# Mutational analysis of a nanobody designed against a bacterial Ig-like domain

The target is a bacterial Ig-like domain-containing protein from Planctomycetia.

Target sequence: MLISWKNCGALLSLLIVLQGCGGSNSPFDYVPVEGKITYEDGTPIEASKLKLVFDSQAPPIGDAHPRPGSVSVGANGEFKDVTSYKYADGLVPGKHKVSILYATDEEGNSLIPLEYTKGSTTPLVVDTNDSPFEIKVPKL

Starting nanobody, numbered sequentially along the chain: DVQLQESGGGLVQAGGSLRLSCAASGSTSSIDRMGWWRQAPGKEREFVARITSGGSTKLADSVKGRFTISIDSAENTLALQMNRLKPEDTAVYYCFAIAGDRYWGQGTQVTVSS

The predicted pose of the binder on its target:
């Protein structure tokens, strides 16, 4: 059984080299994702800051649990550079529950229904296969 | 999660002063802003003041010039200095924090007698 180190240099062998380099950092694969979040009428959520958290529904691998993904949302509701393990690596493939943080006015009143603010209650689910995401939230 | 504990409430005569405190514990590094709301008997809860992590303050018009909001970063403690108190300031005062989500304290009673 004599796969030389040069077989790791071909395009197919490049995946083996990447596995060797990437596998020491995390047991999960990540896929880049991006999207936009607005109210159902397409208008932006007017908060001074807005952050999304993506809770993976993937099972653990051994003792390793998938880390939540997160991203800061731009003023127009757009986001990219979703990060789970290393900056802008995206999300573990599959379905994620989405919760929305800091969605308040300056006085601390919520700008969205409270169920959307927690991973345990959020009705929002996205699949990495559907990126770029279009996330809509009801107005209060 | 963030836990909030108010103190400093009590009974004071009109024209007097009180200082409320709110101690924050838990995931306090995620706090973006803190502040105070109040609820008088039979009324809806109303905004009083907030301070951001950068030190920017906002006060309700009804308390401007009389109340001062501050934070002691060494003790991780929010304060509300209330001067020239009026009977209309009688309420339960609630500390709040925004740390991704909004958190509330249990409230402290302030009663201003005429």
């Amino acid at each position: 059984m004599l796969i030389s180190w040069k077989n790791c240099g071909a395009l197919l062998s490049l995946l083996i080299v990447l596995q060797g380099c990437g596998g020491s950092n995390s047991p999960f694969d990540y896929v880049p994702v991006e999207g936009k979040i607005t109210y159902e009428d397409g208008t932006p959520i007017e908060a001074s800051k807005l952050k999304l958290v993506f809770d993976s529904q993937a099972p653990p691998i051994g003792d390793a649990h998938p880390r939540p993904g997160s991203v800061s949302v731009g003023a127009n509701g757009e986001f990219k550079d979703v990060t789970s393990y290393k900056y802008a690596d995206g999300l573990v493939p599959g379905k994620h529950k989405v919760s929305i943080l800091y969605a308040t006015d300056e006085e601390g009143n919520s700008l969205i229904p409270l169920e959307y603010t927690k991973g345990s209650t959020t009705p929002l689910v996205v699949d990495t296969n559907d990126s770029p995401f279009e996330i809509k939230v009801p107005k209060l | 999660d963030v836990q909030l504990q108010e103190s400093g409430g009590g009974l004071v005569q009109a024209g007097g002063s009180l200082r409320l405190s709110c101690a924050a514990s838990g995931s306090t590094s995620s706090i973006d802003r803190m502040g105070w709301w109040r609820q008088a008997p039979g009324k809806e809860r109303e905004f009083v003041a907030r301070i951001t992590s950068g030190g920017s303050t906002k006060l309700a018009d009804s308390v401007k010039g009389r109340f001062t909001i501050s934070i002691d970063s060494a003790e991780n403690t929010l304060a509300l200095q209330m001067n020239r108190l009026k009977p209309e300031d009688t309420a339960v005062y609630y500390c709040f924090a925004i740390a991704g989500d909004r958190y509330w304290g249990q409230g402290t009673q302030v009663t201003v007698s005429s």

All structures and binding outcomes here are computer predictions, not measurements.

## R50P

Binder R50, in CDR2, forms a salt bridge with target E106 and hydrogen bonds to its backbone. With proline in its place, the variant is a far poorer predicted binder than the starting design. The model cannot place it reliably on the target. Proline offers neither charge nor a hydrogen-bond donor, and may also distort the local backbone.

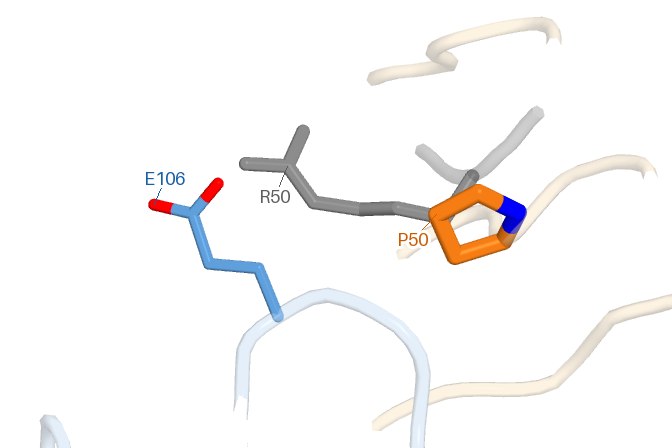
R50P near target E106, with the old side chain in gray, the new one in orange and target residues in blue. Dashes in these pictures mark polar contacts in a single prediction; the description keeps to bonds found in a majority of the models.

## R33S

In CDR1, binder R33 hydrogen bonds to target T104 and the backbone of D105. The serine variant comes out far behind in the prediction, and its binding mode is uncertain. Serine is probably too short to reach this target loop.

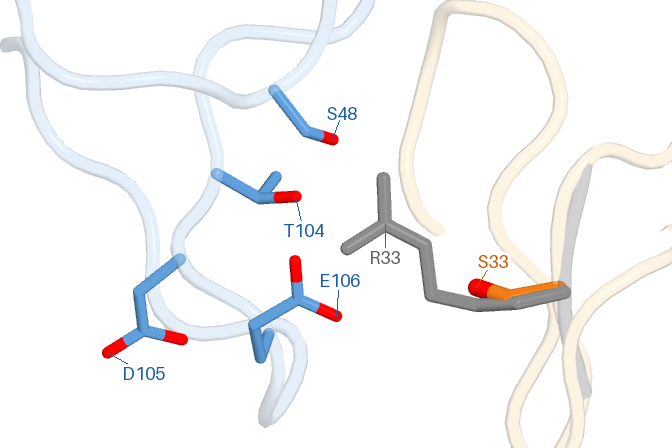
R33S laid onto the earlier design's pose, with target S48, T104, D105 and E106.

## R33M

Methionine replaces the same arginine, the partner of target T104 and D105. This variant is a better predicted binder and becomes the running best. M33 gives up the hydrogen bonds and rests against target E106. Binder K58 and F96 gain packing on target E107 and G108, respectively, while binder R102 loses its packing on G108. Together with R33S, this suggests that the position needs reach more than charge.

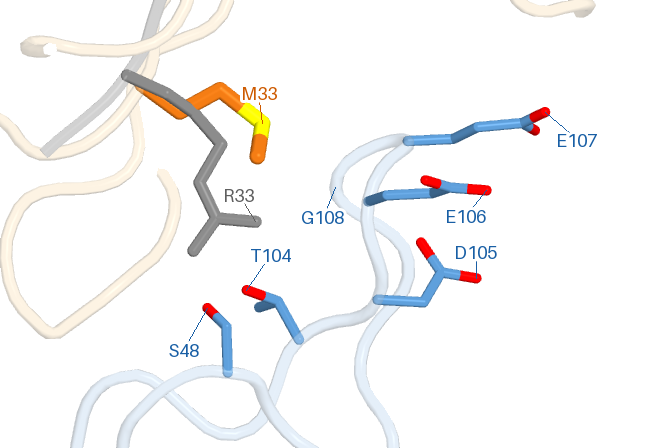
R33M with target S48, T104, D105, E106, E107 and G108.

## K58Y

Binder K58, in CDR2, lies against target E107 and forms a salt bridge with it. The predicted effect of tyrosine is strongly negative, and no dependable complex emerges. A neutral, rigid ring is likely a poor substitute for a flexible cation beside this glutamate.

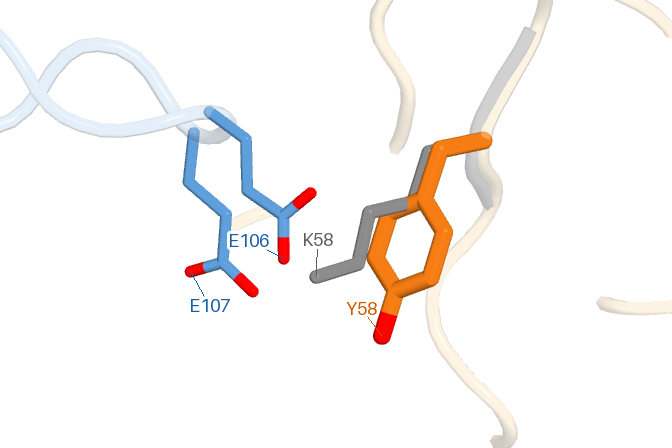
K58Y laid onto the earlier design's pose, with target E106 and E107.

## D32M

In the running best, binder D32 in CDR1 contacts target Y102 and forms a salt bridge with target K49. The methionine variant comes out level in the prediction and is not kept. M32 leans on both target residues, so the salt bridge appears dispensable, or is offset by the new packing.

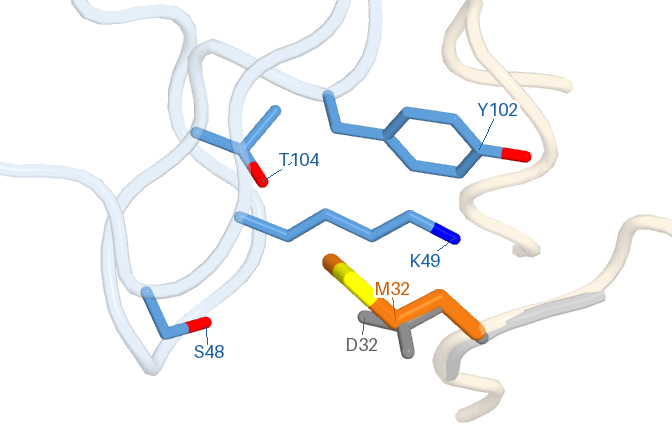
D32M with target S48, K49, Y102 and T104.

## G100V/D101Q

Both mutations fall in CDR3. Binder G100 makes a backbone-to-backbone hydrogen bond with target Y102, and binder D101 only grazes target L101, T117 and K118. By the model, the double variant is much less likely to bind, and its placement is unresolved. A branched valine could disturb the close backbone pairing, although the two effects cannot be separated.

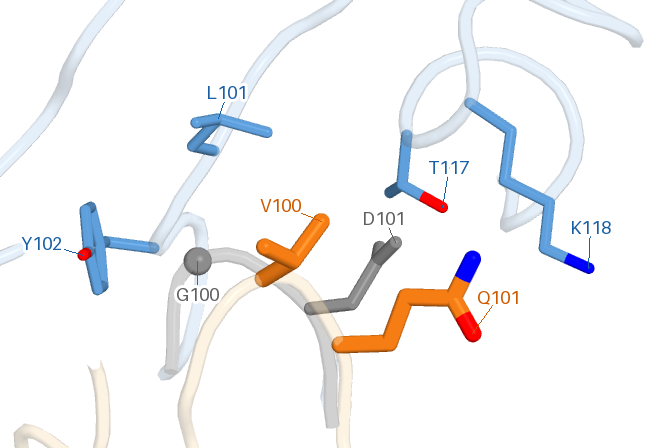
G100V/D101Q with target L101, Y102, T117 and K118.

## G100S

Here binder G100, the backbone partner of target Y102, changes alone to serine. The variant is a poorer predicted binder. The hydrogen bond disappears, and S100 merely brushes target L101, Y102 and T117. Even a small side chain seems to interfere, perhaps because the pairing needs glycine's close approach or its conformational freedom.

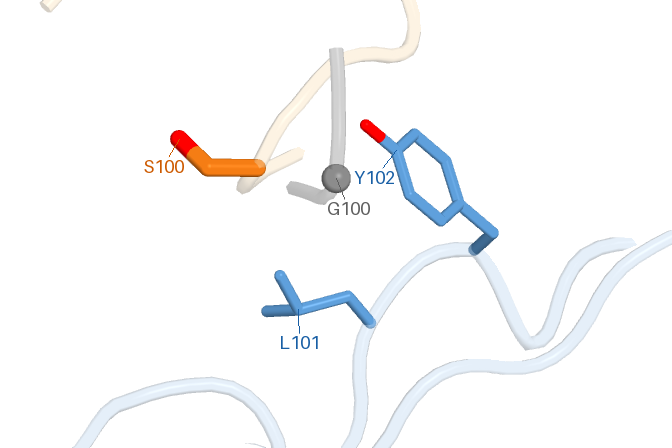
G100S with target L101 and Y102.

## R102A

Binder R102, in CDR3, hydrogen bonds to the backbone of target G108. Truncation to alanine leaves the variant far behind in the prediction, without a trustworthy docked structure. The long arginine probably secures this side of the target loop, which a methyl group cannot do.

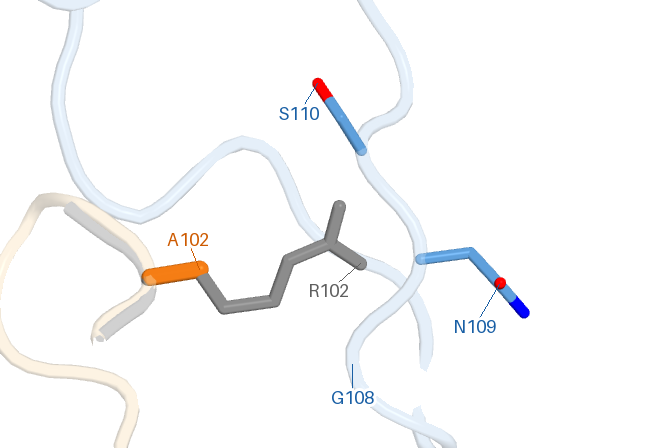
R102A laid onto the earlier design's pose, with target G108, N109 and S110.

## F96D

Binder F96, at the base of CDR3, sits against target G108. With aspartate, the predicted effect is strongly negative and the model settles on no clear arrangement. The mutation removes a nonpolar surface and brings negative charge toward an already acidic loop, and either could account for the loss.

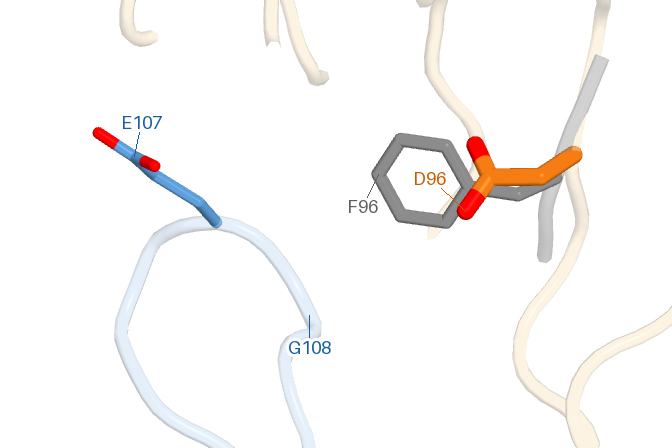
F96D with target E107 and G108.

## M33R/F96K

Binder M33, which contacts target E106, reverts to arginine, and binder F96, which contacts target G108, becomes lysine. The result is a much poorer predicted binder. R33 hydrogen bonds to the backbone of target D105, K96 both touches G108 and hydrogen bonds to its backbone, and binder R102 gains contact with target T104. However, binder W37 loses its hydrogen bond to the backbone of target E107. Added positive charge does not guarantee a better fit to an acidic loop, though neither mutation can be assigned the whole loss.

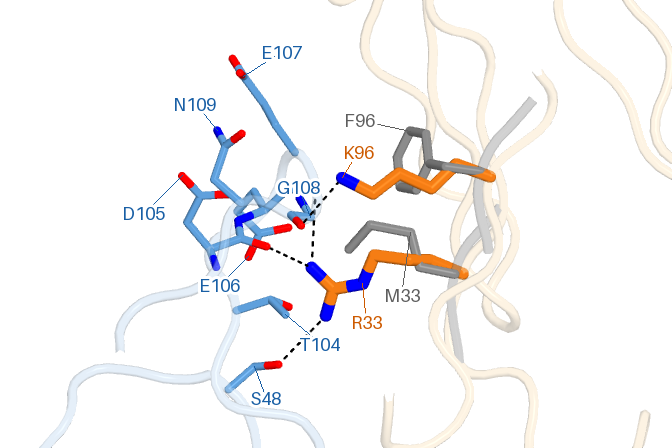
M33R/F96K with target S48, T104, D105, E106, E107, G108 and N109.

## R50F/I98L

Binder R50 holds target E106 through charge and backbone hydrogen bonding, while binder I98 in CDR3 lightly touches target Y102, T104 and G108. The double variant is far less likely to bind, by the model, and has no reliable orientation. Loss of the arginine is the likelier cause, given R50P, but this variant does not isolate it.

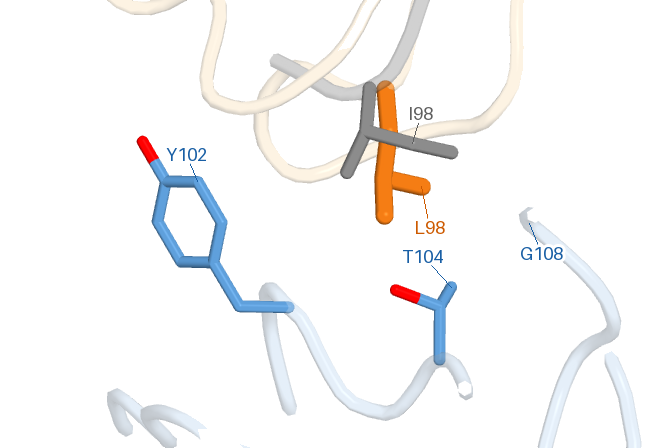
The I98L mutation, with the variant laid onto the earlier design's pose beside target Y102, T104 and G108.

## D101L

Binder D101 makes only marginal contact with target L101, T117 and K118 in the running best. The leucine variant comes out far ahead in the prediction and becomes the running best, now carrying R33M/D101L. The new side chain nestles against target L101 and T117. A leucine and a threonine methyl group offer nonpolar surface, which plausibly suits leucine better than a carboxylate that prefers to stay hydrated.

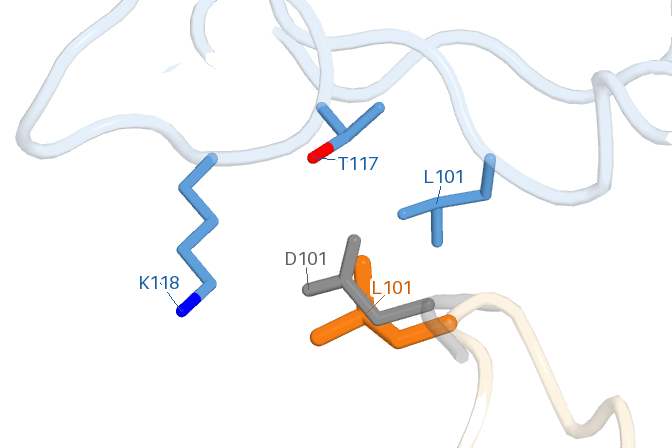
D101L in the binder, with target L101, T117 and K118.

## R50N

Binder R50 now lies along target E106 while keeping its salt bridge and backbone hydrogen bond. With asparagine, the predicted effect is strongly negative, and the model finds no convincing complex. Asparagine can donate hydrogen bonds but is short and neutral. Like the proline and phenylalanine variants, this points to a need for arginine's reach and charge.

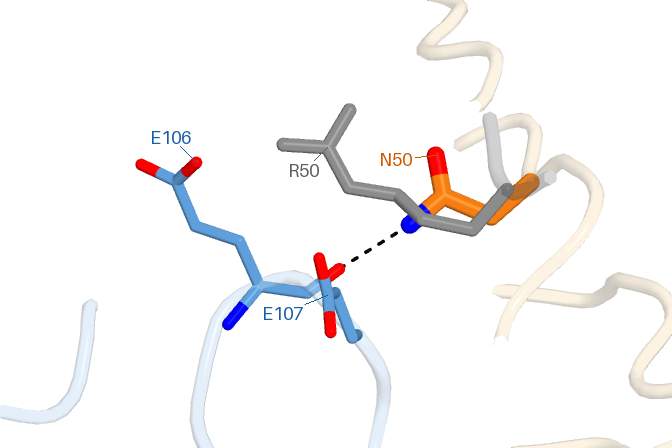
R50N with target E106 and E107.

## G100L/R102F

Binder G100 hydrogen bonds through its backbone to target Y102. Binder R102 rests on target G108 and hydrogen bonds to its backbone. Replacing both gives a far poorer predicted binder whose position on the target is uncertain. Their shares cannot be separated, but the result agrees with the losses from G100S and R102A.

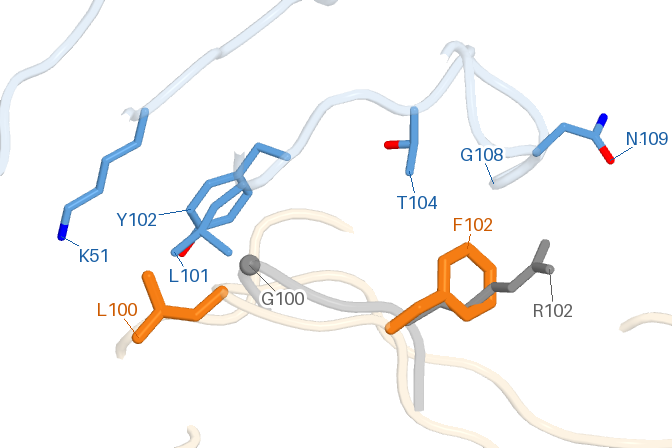
G100L/R102F laid onto the earlier design's pose, with target K51, L101, Y102, T104, G108 and N109.

## F96L

Leucine replaces binder F96, the ring against target G108. The predicted effect is neutral, and the running best is unchanged. L96 only skims target E107 and G108. Binder M33 moves from target E106 to E107, binder D32 pairs with target K49, and binder R102 gains packing on target T104. Binder R50 and I98 lose packing on target E106 and T104, respectively. Set against the aspartate and lysine variants, this suggests that nonpolar character matters more here than aromaticity.

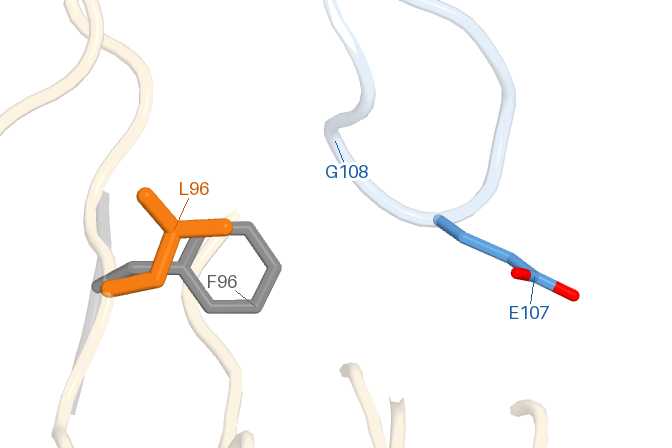
F96L with target E107 and G108.

## D32S/I98L

Binder D32 contacts target Y102, and binder I98 contacts target T104. The double variant is more likely to bind, by the model, and both mutations join the running best. S32 stays against Y102, L98 spans Y102 and T104, and binder R102 also gains packing on T104. Leucine's different branching may fit this surface better, but neither mutation is tested alone. The outcome also supports R50F as the main liability in R50F/I98L.

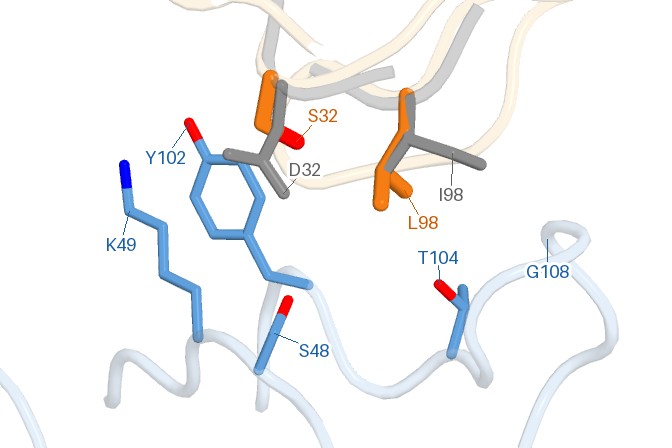
D32S/I98L with target S48, K49, Y102, T104 and G108.

## S32R

Binder S32, which sits against target Y102, becomes arginine. The variant falls far behind in the prediction. R32 still touches Y102, but the nanobody shifts on the target. Size alone is an unlikely explanation, since methionine is tolerated in an earlier background. Repulsion from nearby target K49 may contribute, though the contacts do not establish a cause.

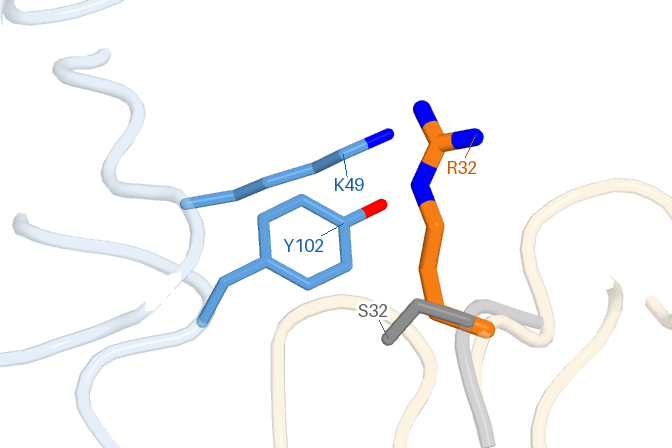
S32R with target K49 and Y102.

## G100D

Aspartate replaces binder G100, which pairs with the backbone of target Y102. The variant is a much poorer predicted binder. That pairing is lost, and D100 makes only glancing contact with target L101 and T117. Binder W37 also loses its hydrogen bond to target E107, and binder L101 and R102 come away from target T117 and T104, respectively. As with the other substitutions here, a side chain seems to unsettle CDR3, in this case with a charge beside nonpolar surface.

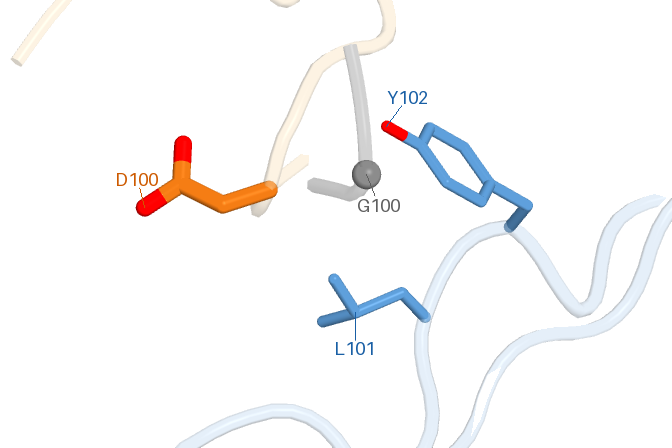
G100D with target L101 and Y102.

## Final design: D32S/R33M/I98L/D101L

The overall best design carries these four mutations. It is a far better predicted binder than the starting nanobody, and its interface is modelled with confidence.

Final sequence: DVQLQESGGGLVQAGGSLRLSCAASGSTSSISMMGWWRQAPGKEREFVARITSGGSTKLADSVKGRFTISIDSAENTLALQMNRLKPEDTAVYYCFALAGLRYWGQGTQVTVSS

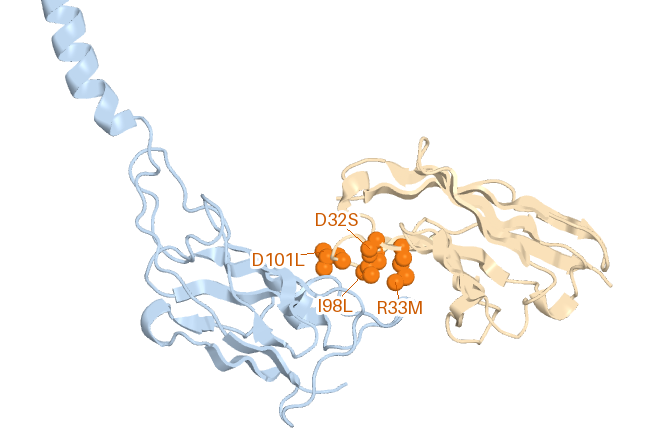
The whole final complex, with the target in pale blue, the binder in pale orange and side chains that differ from the start as orange spheres.

## What the predictions favor

The interface centers on the target loop from Y102 to N109. The predictions favor long, positive side chains at binder R50 and K58, opposite target E106 and E107, and at binder R102, which hydrogen bonds to the backbone of target G108. They favor glycine at binder position 100, preserving the backbone pairing with target Y102. Binder S30 also contacts target Y102, and framework W37 and F47 support target E107, but these three are not varied.

Around these anchors, nonpolar side chains fare well. The clearest gain is leucine at binder position 101, which in the final design lies against target T117 and K118. Methionine is favored at binder 33, and phenylalanine or leucine suits binder 96. Leucine at binder 98 and serine at binder 32 are supported only as a pair.

The predictions argue against replacing binder R50, K58 or R102 with the neutral residues tried, and against any side chain at binder 100. They also disfavor serine at binder 33, arginine at 32, and aspartate, and possibly lysine, at 96.